How does a binder hold on to a surface where nonpolar side chains, exposed backbone and charges of both signs lie side by side? It has to cover the greasy parts without leaving nearby polar groups short of partners. That is the problem posed by this SPOR domain-containing protein from Rhodobacterales, and the binder here is a nanobody (VHH).

Target sequence: MKASLSAEDAAVTAAIDAVSRQLSAAVTREVPADTIPKGTRLVQLGAFDSPEIAREQWDKLNRRFAVYLGSKDRVVQKATSGGRVFYRLRAMGFEDIADARRFCSALVSEKADCIPVVTR

Starting nanobody: QVQLVESGGGLVQAGGSLRLSCAASGRTDSIKTMGWFRQAPGKERESVAAIRWSDGSTHYADSVKGRFTISRDNSKNTVYLQMNSLKPEDTAVYYCAATFLSSFLGEEDYLYWGQGTQVTVSS

Modelled complex:
């Protein structure tokens, strides 16, 4: 006996899987830091030795806090302090300072790092 | 949400010592890192020392290593900066700062700031 799925069942399953991967991974849009206007309200989620580590941390945070991060854009900003190069992990998509503060309060209450920031 | 009050600044001769204190109040249970910054006349504000709450690890600017020590009390509401072997180049306004980030970073990564305390080192 041939155990086969109908073409319609297979197509529906593939479509559901594709949507599920997109939703569960929350398609990450990354905004180049140098394109963000001055005065933009962001949050900072940490700083790391490389952009790859910063992006890995985003994925961890997005899995844990999808309700909050799923609608936000990732920003990885290269910075220098005291001669040391590092990469700030930030999130974009906040309407105002109160919105950014509410976001950070949620993360901080769960012991995650977060501060509201403004671009300059 | 977090208020920081520095104390302990003043005039001291070169080679002398001072101990700065910074008392934190308000939402102190969310603080992850505290540090000291300084700004000399005509210069940008620079990091001096920082201490991470979770494991007590510290970071120092090269110009102060071996001379300055950052520490905290057991309550975790006060940090200190012990400054030994002071030089005229250490003359600056010293600021206490706090952040909800666990990294040792630059000044824009600190959310709360004290009013500053003047340290003057005479030759």
């Amino acid at each position: 006996m041939k155990a086969s799925l109908s073409a319609e069942d297979a197509a529906v399953t593939a479509a559901i899987d594709a949507v599920s991967r997109q939703l569960s991974a929350a398609v990450t849009r990354e905004v180049p830091a140098d394109t963000i206007p001055k005065g933009t309200r962001l949050v900072q989620l940490g700083a790391f030795d490389s952009p790859e580590i910063a992006r890995e941390q985003w994925d961890k945070l997005n899995r844990r806090f999808a309700v909050y991060l799923g609608s936000k854009d990732r920003v990885v900003q290269k910075a220098t302090s005291g001669g040391r190069v590092f990469y700030r992990l930030r999130a974009m998509g906040f309407e105002d300072i109160a919105d950014a503060r509410r976001f950070c309060s949620a993360l901080v209450s769960e012991k995650a790092d977060c501060i509201p920031v403004v671009t300059r | 949400q977090v208020q920081l009050v520095e104390s302990g600044g003043g005039l001291v001769q070169a080679g002398g010592s001072l101990r700065l204190s910074c008392a934190a109040s308000g939402r102190t249970d969310s603080i992850k890192t505290m540090g000291w910054f300084r700004q000399a006349p005509g210069k940008e504000r620079e990091s001096v020392a920082a201490i991470r709450w979770s494991d007590g690890s510290t970071h120092y600017a090269d110009s102060v290593k071996g001379r300055f020590t950052i520490s905290r009390d057991n309550s975790k509401n006060t940090v200190y900066l012990q400054m030994n072997s002071l030089k005229p180049e250490d003359t600056a306004v010293y600021y206490c700062a706090a952040t909800f980030l666990s990294s040792f970073l630059g000044e824009e990564d600190y959310l709360y700031w004290g009013q500053g305390t003047q340290v003057t080192v005479s030759s």

All structures are computed, and every effect on binding is a call based on how a model judges the interface, not a measurement. Numbering runs sequentially along each chain, with no antibody scheme. Each variant carries one replacement in the nanobody's CDR3 loop and is compared with the parent sequence, the best design up to that point.

Binder Phe100 rests against target Ile115. How does Phe100Asn rate as a change to binding?

Result: Beneficial, the prediction says, and Asn100 enters the parent sequence. It only grazes target Asp113, Cys114 and Ile115. The aromatic ring seems dispensable, although such light contacts do not explain the gain.

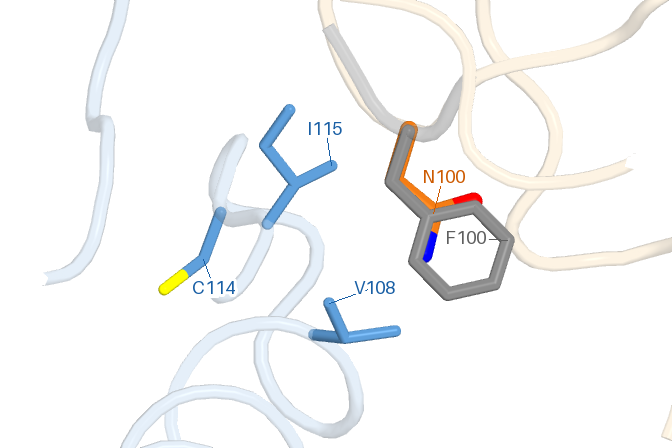
Phe100Asn near target Val108, Cys114 and Ile115, with the old side chain gray, the new one orange and target residues blue. Dashes in these pictures mark polar contacts in a single prediction; a bond that most other predictions lack is treated as absent in the text.

Binder Leu101 nestles among target Gln44, Asp113, Cys114 and Ile115. Does Leu101Phe make the association less stable?

Result: Yes, it is predicted to be far less stable, so leucine stays. The ring reaches target Leu45 and Gly46 but leaves Cys114, and binder Glu108 and Asp109 gain salt bridges to target Arg90. However, binder Ser102 loses its hydrogen bonds to target Asp113, and binder Lys32 loses its bond to the backbone of target Lys111. The larger side chain probably pushes the binder out of register.

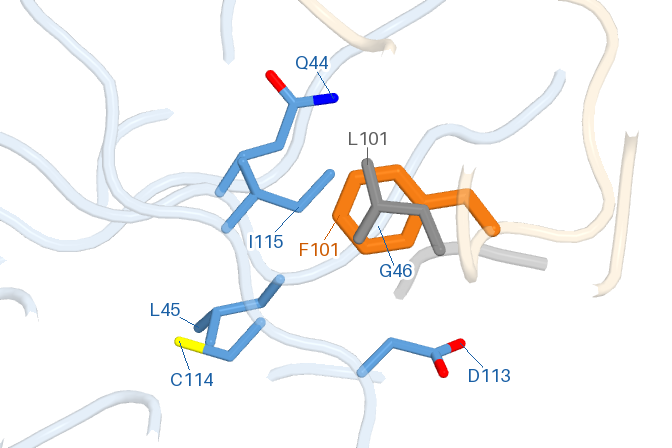
Leu101Phe with target Gln44, Leu45, Gly46, Asp113, Cys114 and Ile115.

Binder Asp109 hydrogen-bonds to target Gln44 and forms a salt bridge with target Arg88. With Asp109Gly, does the binder become less sticky?

Result: Yes, much less sticky in the prediction, and the parent sequence stands. The model finds no reliable placement for the binder. Glycine has no side chain to serve either partner, which likely removes a polar anchor.

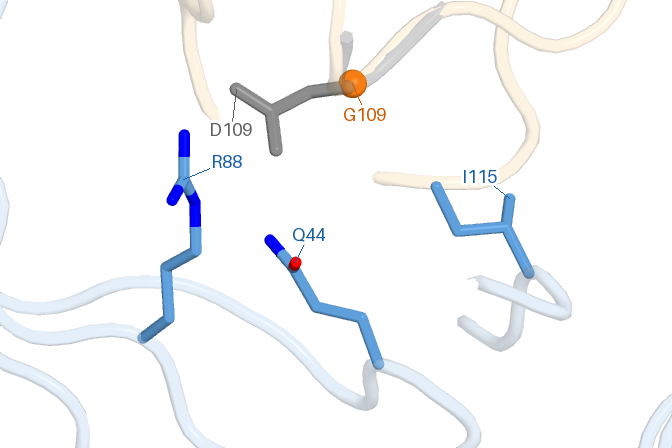
Asp109Gly laid onto the earlier design's pose, with target Gln44, Arg88 and Ile115.

Binder Thr99 just brushes target Ile115. What does Thr99Asn do to the strength of the complex?

Result: It is predicted to weaken it greatly, and threonine is kept. The binding mode becomes uncertain. So faint a contact cannot account for this, and threonine may instead help shape the start of the loop.

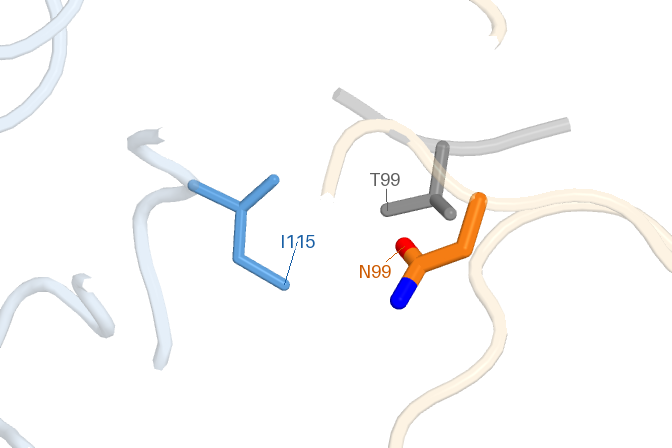
Thr99Asn beside target Ile115.

At the same position, where threonine only skims target Ile115, does Thr99Ile improve complementarity?

Result: No, predicted binding worsens sharply, and threonine again stays. Ile99 does lie against target Ile115, and binder His59 and Phe104 gain contacts with target Arg84. But hydrogen bonds from binder Lys32 to target Lys111 and from binder Asp109 to target Gln44 disappear. Since a polar and a nonpolar replacement both fare badly, the loop may depend on threonine's particular size and shape.

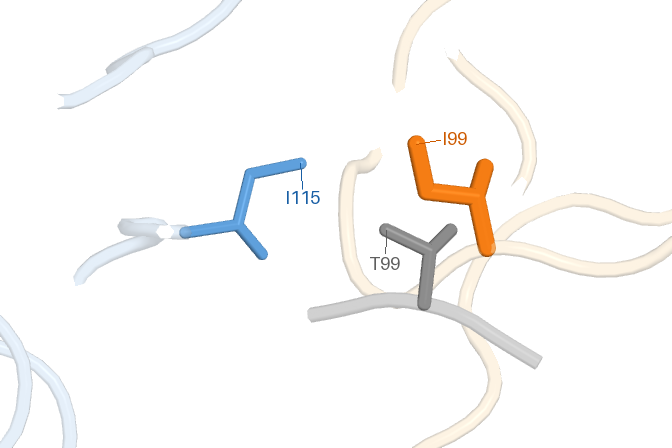
Thr99Ile beside target Ile115.

Binder Ser103 hydrogen-bonds to the backbone of target Ala47. How would you describe the impact of Ser103Gln on binding?

Result: Positive, as computed, and Gln103 joins Asn100 in the parent sequence. Glutamine keeps the bond to Ala47 and also lies over target Gly46. Elsewhere, the backbone of binder Phe104 bonds to target Arg84, and binder Leu111 meets target Pro116. A longer neutral side chain plausibly covers the space that glycine leaves open while still satisfying the backbone.

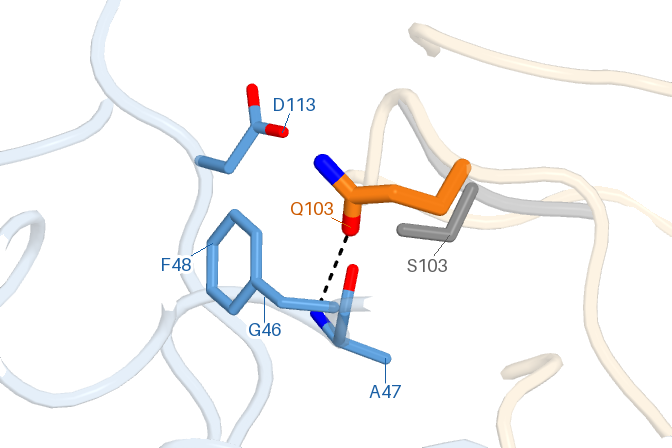
Ser103Gln with target Gly46, Ala47, Phe48 and Asp113.

Binder Leu101 still sits against target Gln44, Asp113, Cys114 and Ile115. How does Leu101Asn rate as a modification?

Result: Very harmful, the model indicates, so it is not carried forward. No dependable arrangement of the complex emerges. Asparagine is roughly leucine's shape but polar, which suggests that this spot needs a nonpolar surface as well as a fit.

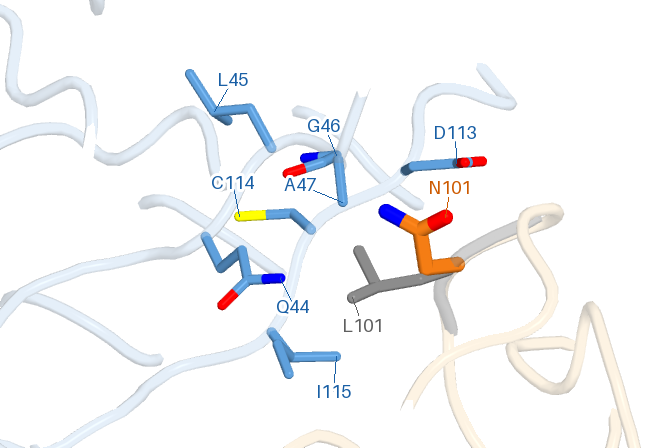
Leu101Asn laid onto the earlier design's pose, with target Gln44, Gly46, Asp113, Cys114 and Ile115 among the residues drawn.

Binder Gln103 covers target Gly46 and bonds to the backbone of target Ala47. Does Gln103Arg destabilize the association?

Result: Yes, the computed association is far less stable, and glutamine remains. Arginine touches Ala47 and forms a salt bridge with target Asp49, but it gives up the backbone bond and brings its positive charge near target Arg84. Binder Phe104 loses its bond to Arg84 and binder Leu105 comes away from Ala47, while binder Glu108 gains contact with target Arg88. Repulsion and lost contacts probably outweigh the new ion pair.

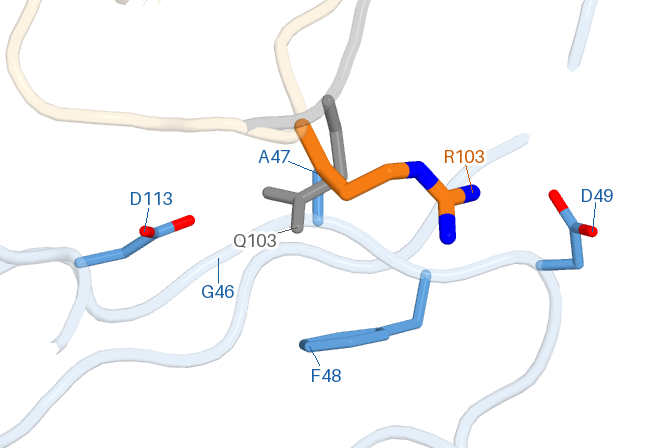
Gln103Arg with target Gly46, Ala47, Phe48, Asp49 and Asp113.

The neighbors of binder Leu101 include acidic Asp113 on the target, along with Gln44, Cys114 and Ile115. Does Leu101Arg make the binder less sticky?

Result: Yes, it is expected to be far less sticky, and leucine is retained. The model cannot settle on a bound position. Even with an acid nearby, a long charged side chain seems ill suited to a space that compact, nonpolar leucine fills.

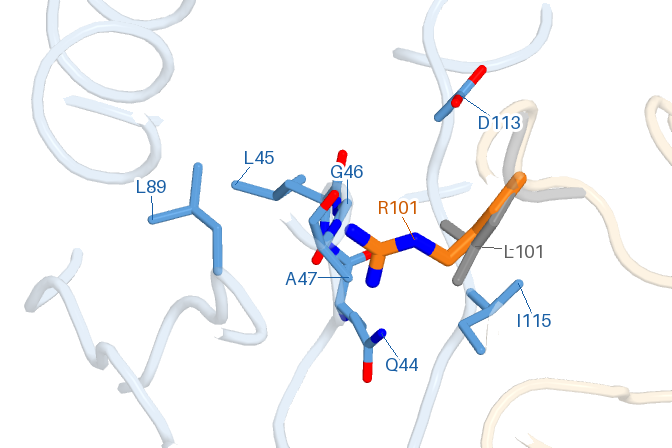
Leu101Arg laid onto the earlier design's pose, with target Gln44, Leu45, Leu89, Asp113 and Ile115 among the residues drawn.

Binder Leu111 leans on target Ile115 and Pro116. What does Leu111Glu do to the strength of the complex?

Result: Nothing notable is predicted, and the parent sequence keeps leucine. Glutamate still touches Pro116 but no longer Ile115. This position may lie at the rim, where a carboxylate can stay in water while its carbon chain meets the proline.

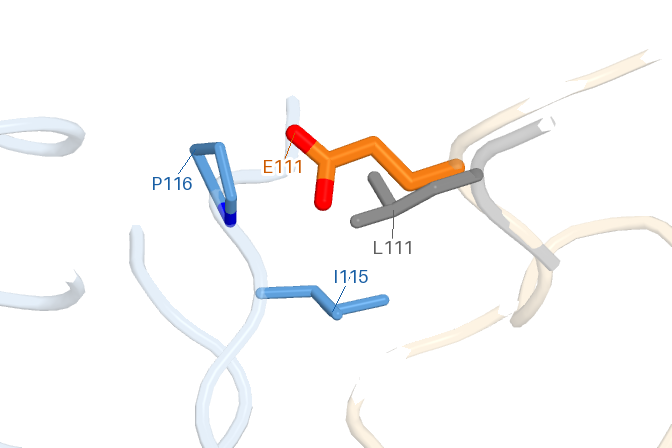
Leu111Glu beside target Ile115 and Pro116.

Binder Phe104 hydrogen-bonds through its backbone to target Arg84. Does Phe104Pro improve complementarity?

Result: Yes, predicted binding improves, and Pro104 is added to the parent sequence. Proline itself makes no lasting contact with the target, and binder Gln103 lets go of target Gly46 and Ala47. Binder Leu105, however, now settles against target Ser81 and Arg88 and makes a backbone hydrogen bond to Ser81. Proline restricts the backbone, so it probably helps by bending the loop in a way that seats its neighbor.

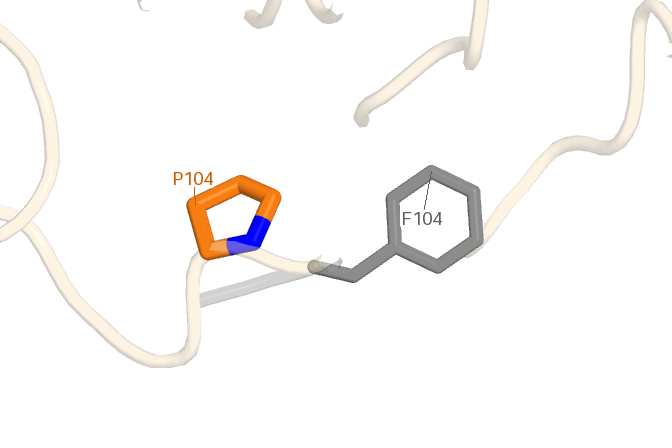
Phe104Pro with the old binder laid onto the new pose, and no target residue close enough to be drawn.

In this parent sequence, binder Asp109 still pairs with target Gln44 and Arg88. How would you describe the impact of Asp109Val?

Result: Strongly negative in the prediction, so aspartate stays. The binder's placement is again uncertain. Valine supplies the bulk that glycine lacks but neither charge nor a side-chain hydrogen bond, so the two variants together point to the carboxylate as what matters.

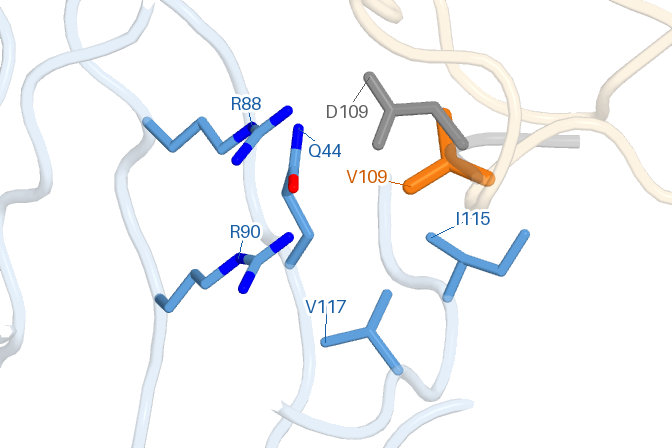
Asp109Val with target Gln44, Arg88, Arg90, Ile115 and Val117.

With Pro104 in the loop, binder Leu101 keeps its contacts with target Gln44, Asp113, Cys114 and Ile115. How does Leu101Asn rate in this setting?

Result: Very harmful to predicted binding once more, and leucine stays. The model again offers no trustworthy complex. The altered loop apparently does nothing to relieve the need for a nonpolar side chain here.

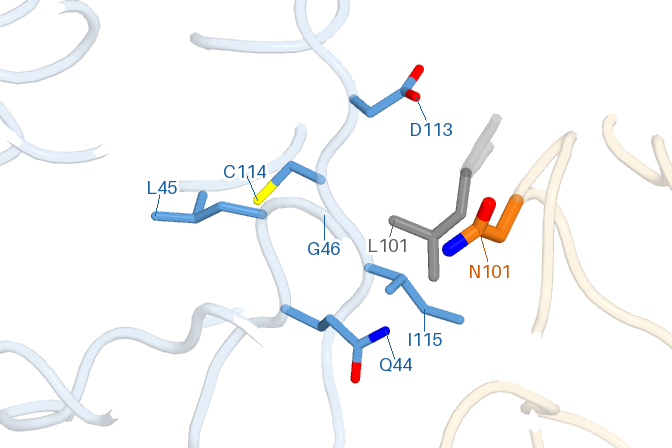
Leu101Asn with target Gln44, Leu45, Gly46, Asp113, Cys114 and Ile115.

Binder Gly106 makes only glancing contact with target Arg88. Does Gly106Lys make the association less stable?

Result: No, computed stability is about the same, and glycine is kept. Lysine merely grazes target Thr80 and Arg88, while binder Leu105 and Glu108 lose their close packing against Arg88. The lysine probably points mostly into solvent, which would explain why its charge is tolerated near an arginine.

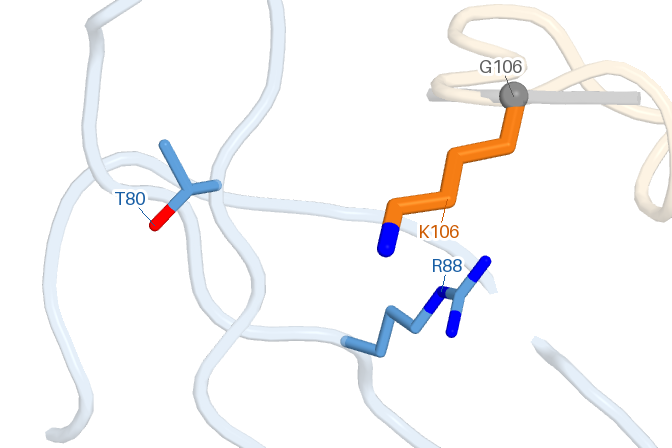
Gly106Lys near target Thr80 and Arg88.

Binder Leu101 fills the space bounded by target Gln44, Asp113, Cys114 and Ile115. Is the Leu101Met variant less sticky?

Result: Yes, it is predicted to be less sticky, though the drop is milder than for the earlier replacements here. Leucine remains. Methionine keeps all of leucine's partners and adds target Leu45, so the contacts alone do not explain the loss. Its flexible, unbranched chain may fit less snugly or cost more to hold still.

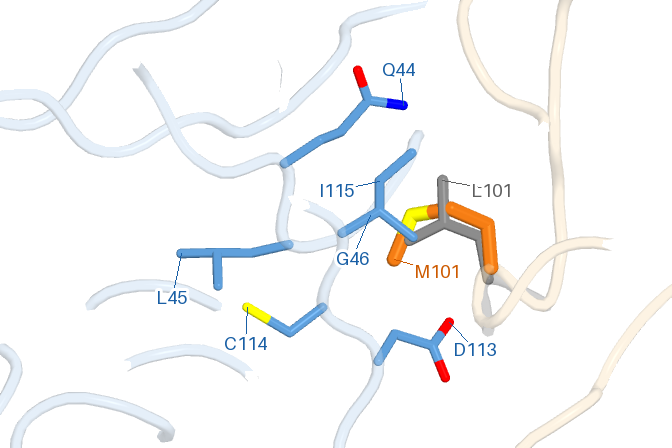
Leu101Met with target Gln44, Leu45, Gly46, Asp113, Cys114 and Ile115.

Binder Leu101 has the same target partners, Gln44, Asp113, Cys114 and Ile115, but the loop now carries Gln103 and Pro104. What does Leu101Phe do to the strength of this complex?

Result: It greatly weakens the modelled complex, and the parent sequence is unchanged. This time no convincing bound arrangement appears. Being nonpolar is evidently not enough, and the ring is probably too bulky in either version of the loop.

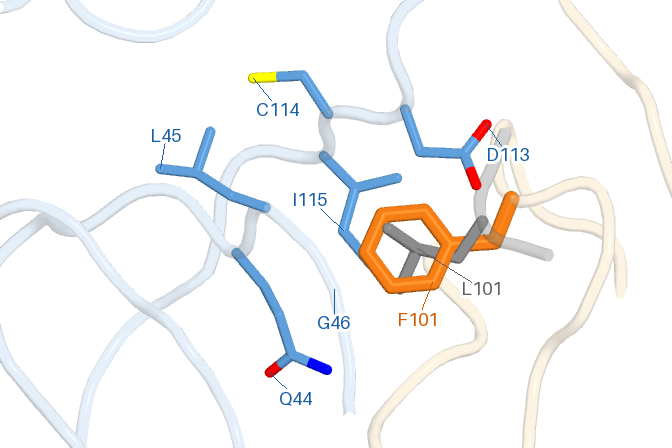
Leu101Phe with target Gln44, Leu45, Gly46, Asp113, Cys114 and Ile115.

The best design overall carries Phe100Asn, Ser103Gln and Phe104Pro. It is predicted to bind far better than the starting nanobody, and its interface is modelled with confidence.

Final nanobody: QVQLVESGGGLVQAGGSLRLSCAASGRTDSIKTMGWFRQAPGKERESVAAIRWSDGSTHYADSVKGRFTISRDNSKNTVYLQMNSLKPEDTAVYYCAATNLSQPLGEEDYLYWGQGTQVTVSS

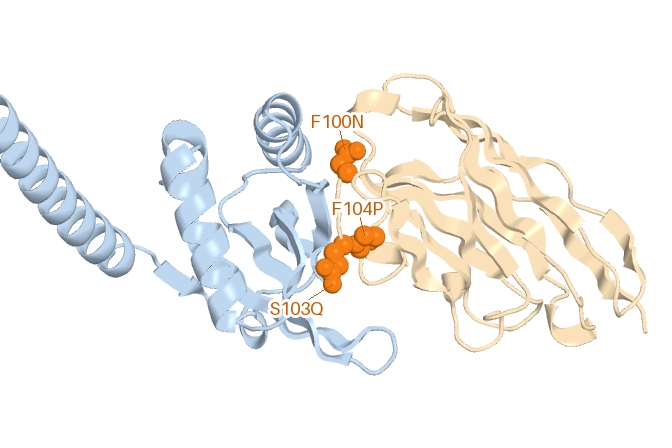
The whole final complex, with the target pale blue, the binder pale orange and the side chains that differ from the start shown as orange spheres.

What, then, does this target want? The predictions favor a compact, branched, nonpolar leucine at binder position 101, set among target Gln44, Asp113, Cys114 and Ile115, and an aspartate at 109 to engage target Gln44 and Arg88. They also favor keeping Thr99, despite its slight contact.

In the final model, binder Lys32 and Ser102 hold target Asp113, with Lys32 also bonding to the backbone of target Lys111. Binder Glu108 pairs with target Arg88, Leu105 lies against target Ala47, Ser81, Phe86 and Arg88, and Ser30 touches target Val108. None of these binder positions is varied, so their preferences remain untested.

Around this core, the predictions favor asparagine at binder position 100, neutral glutamine at 103 and proline at 104, though none makes a firm target contact in the final model. Positions 106 and 111 tolerate the charged residues tried, without gain. The changes to avoid are aromatic, polar or charged side chains at 101, with even methionine falling short, loss of the acid at 109, asparagine or isoleucine at 99, and arginine at 103 near target Arg84.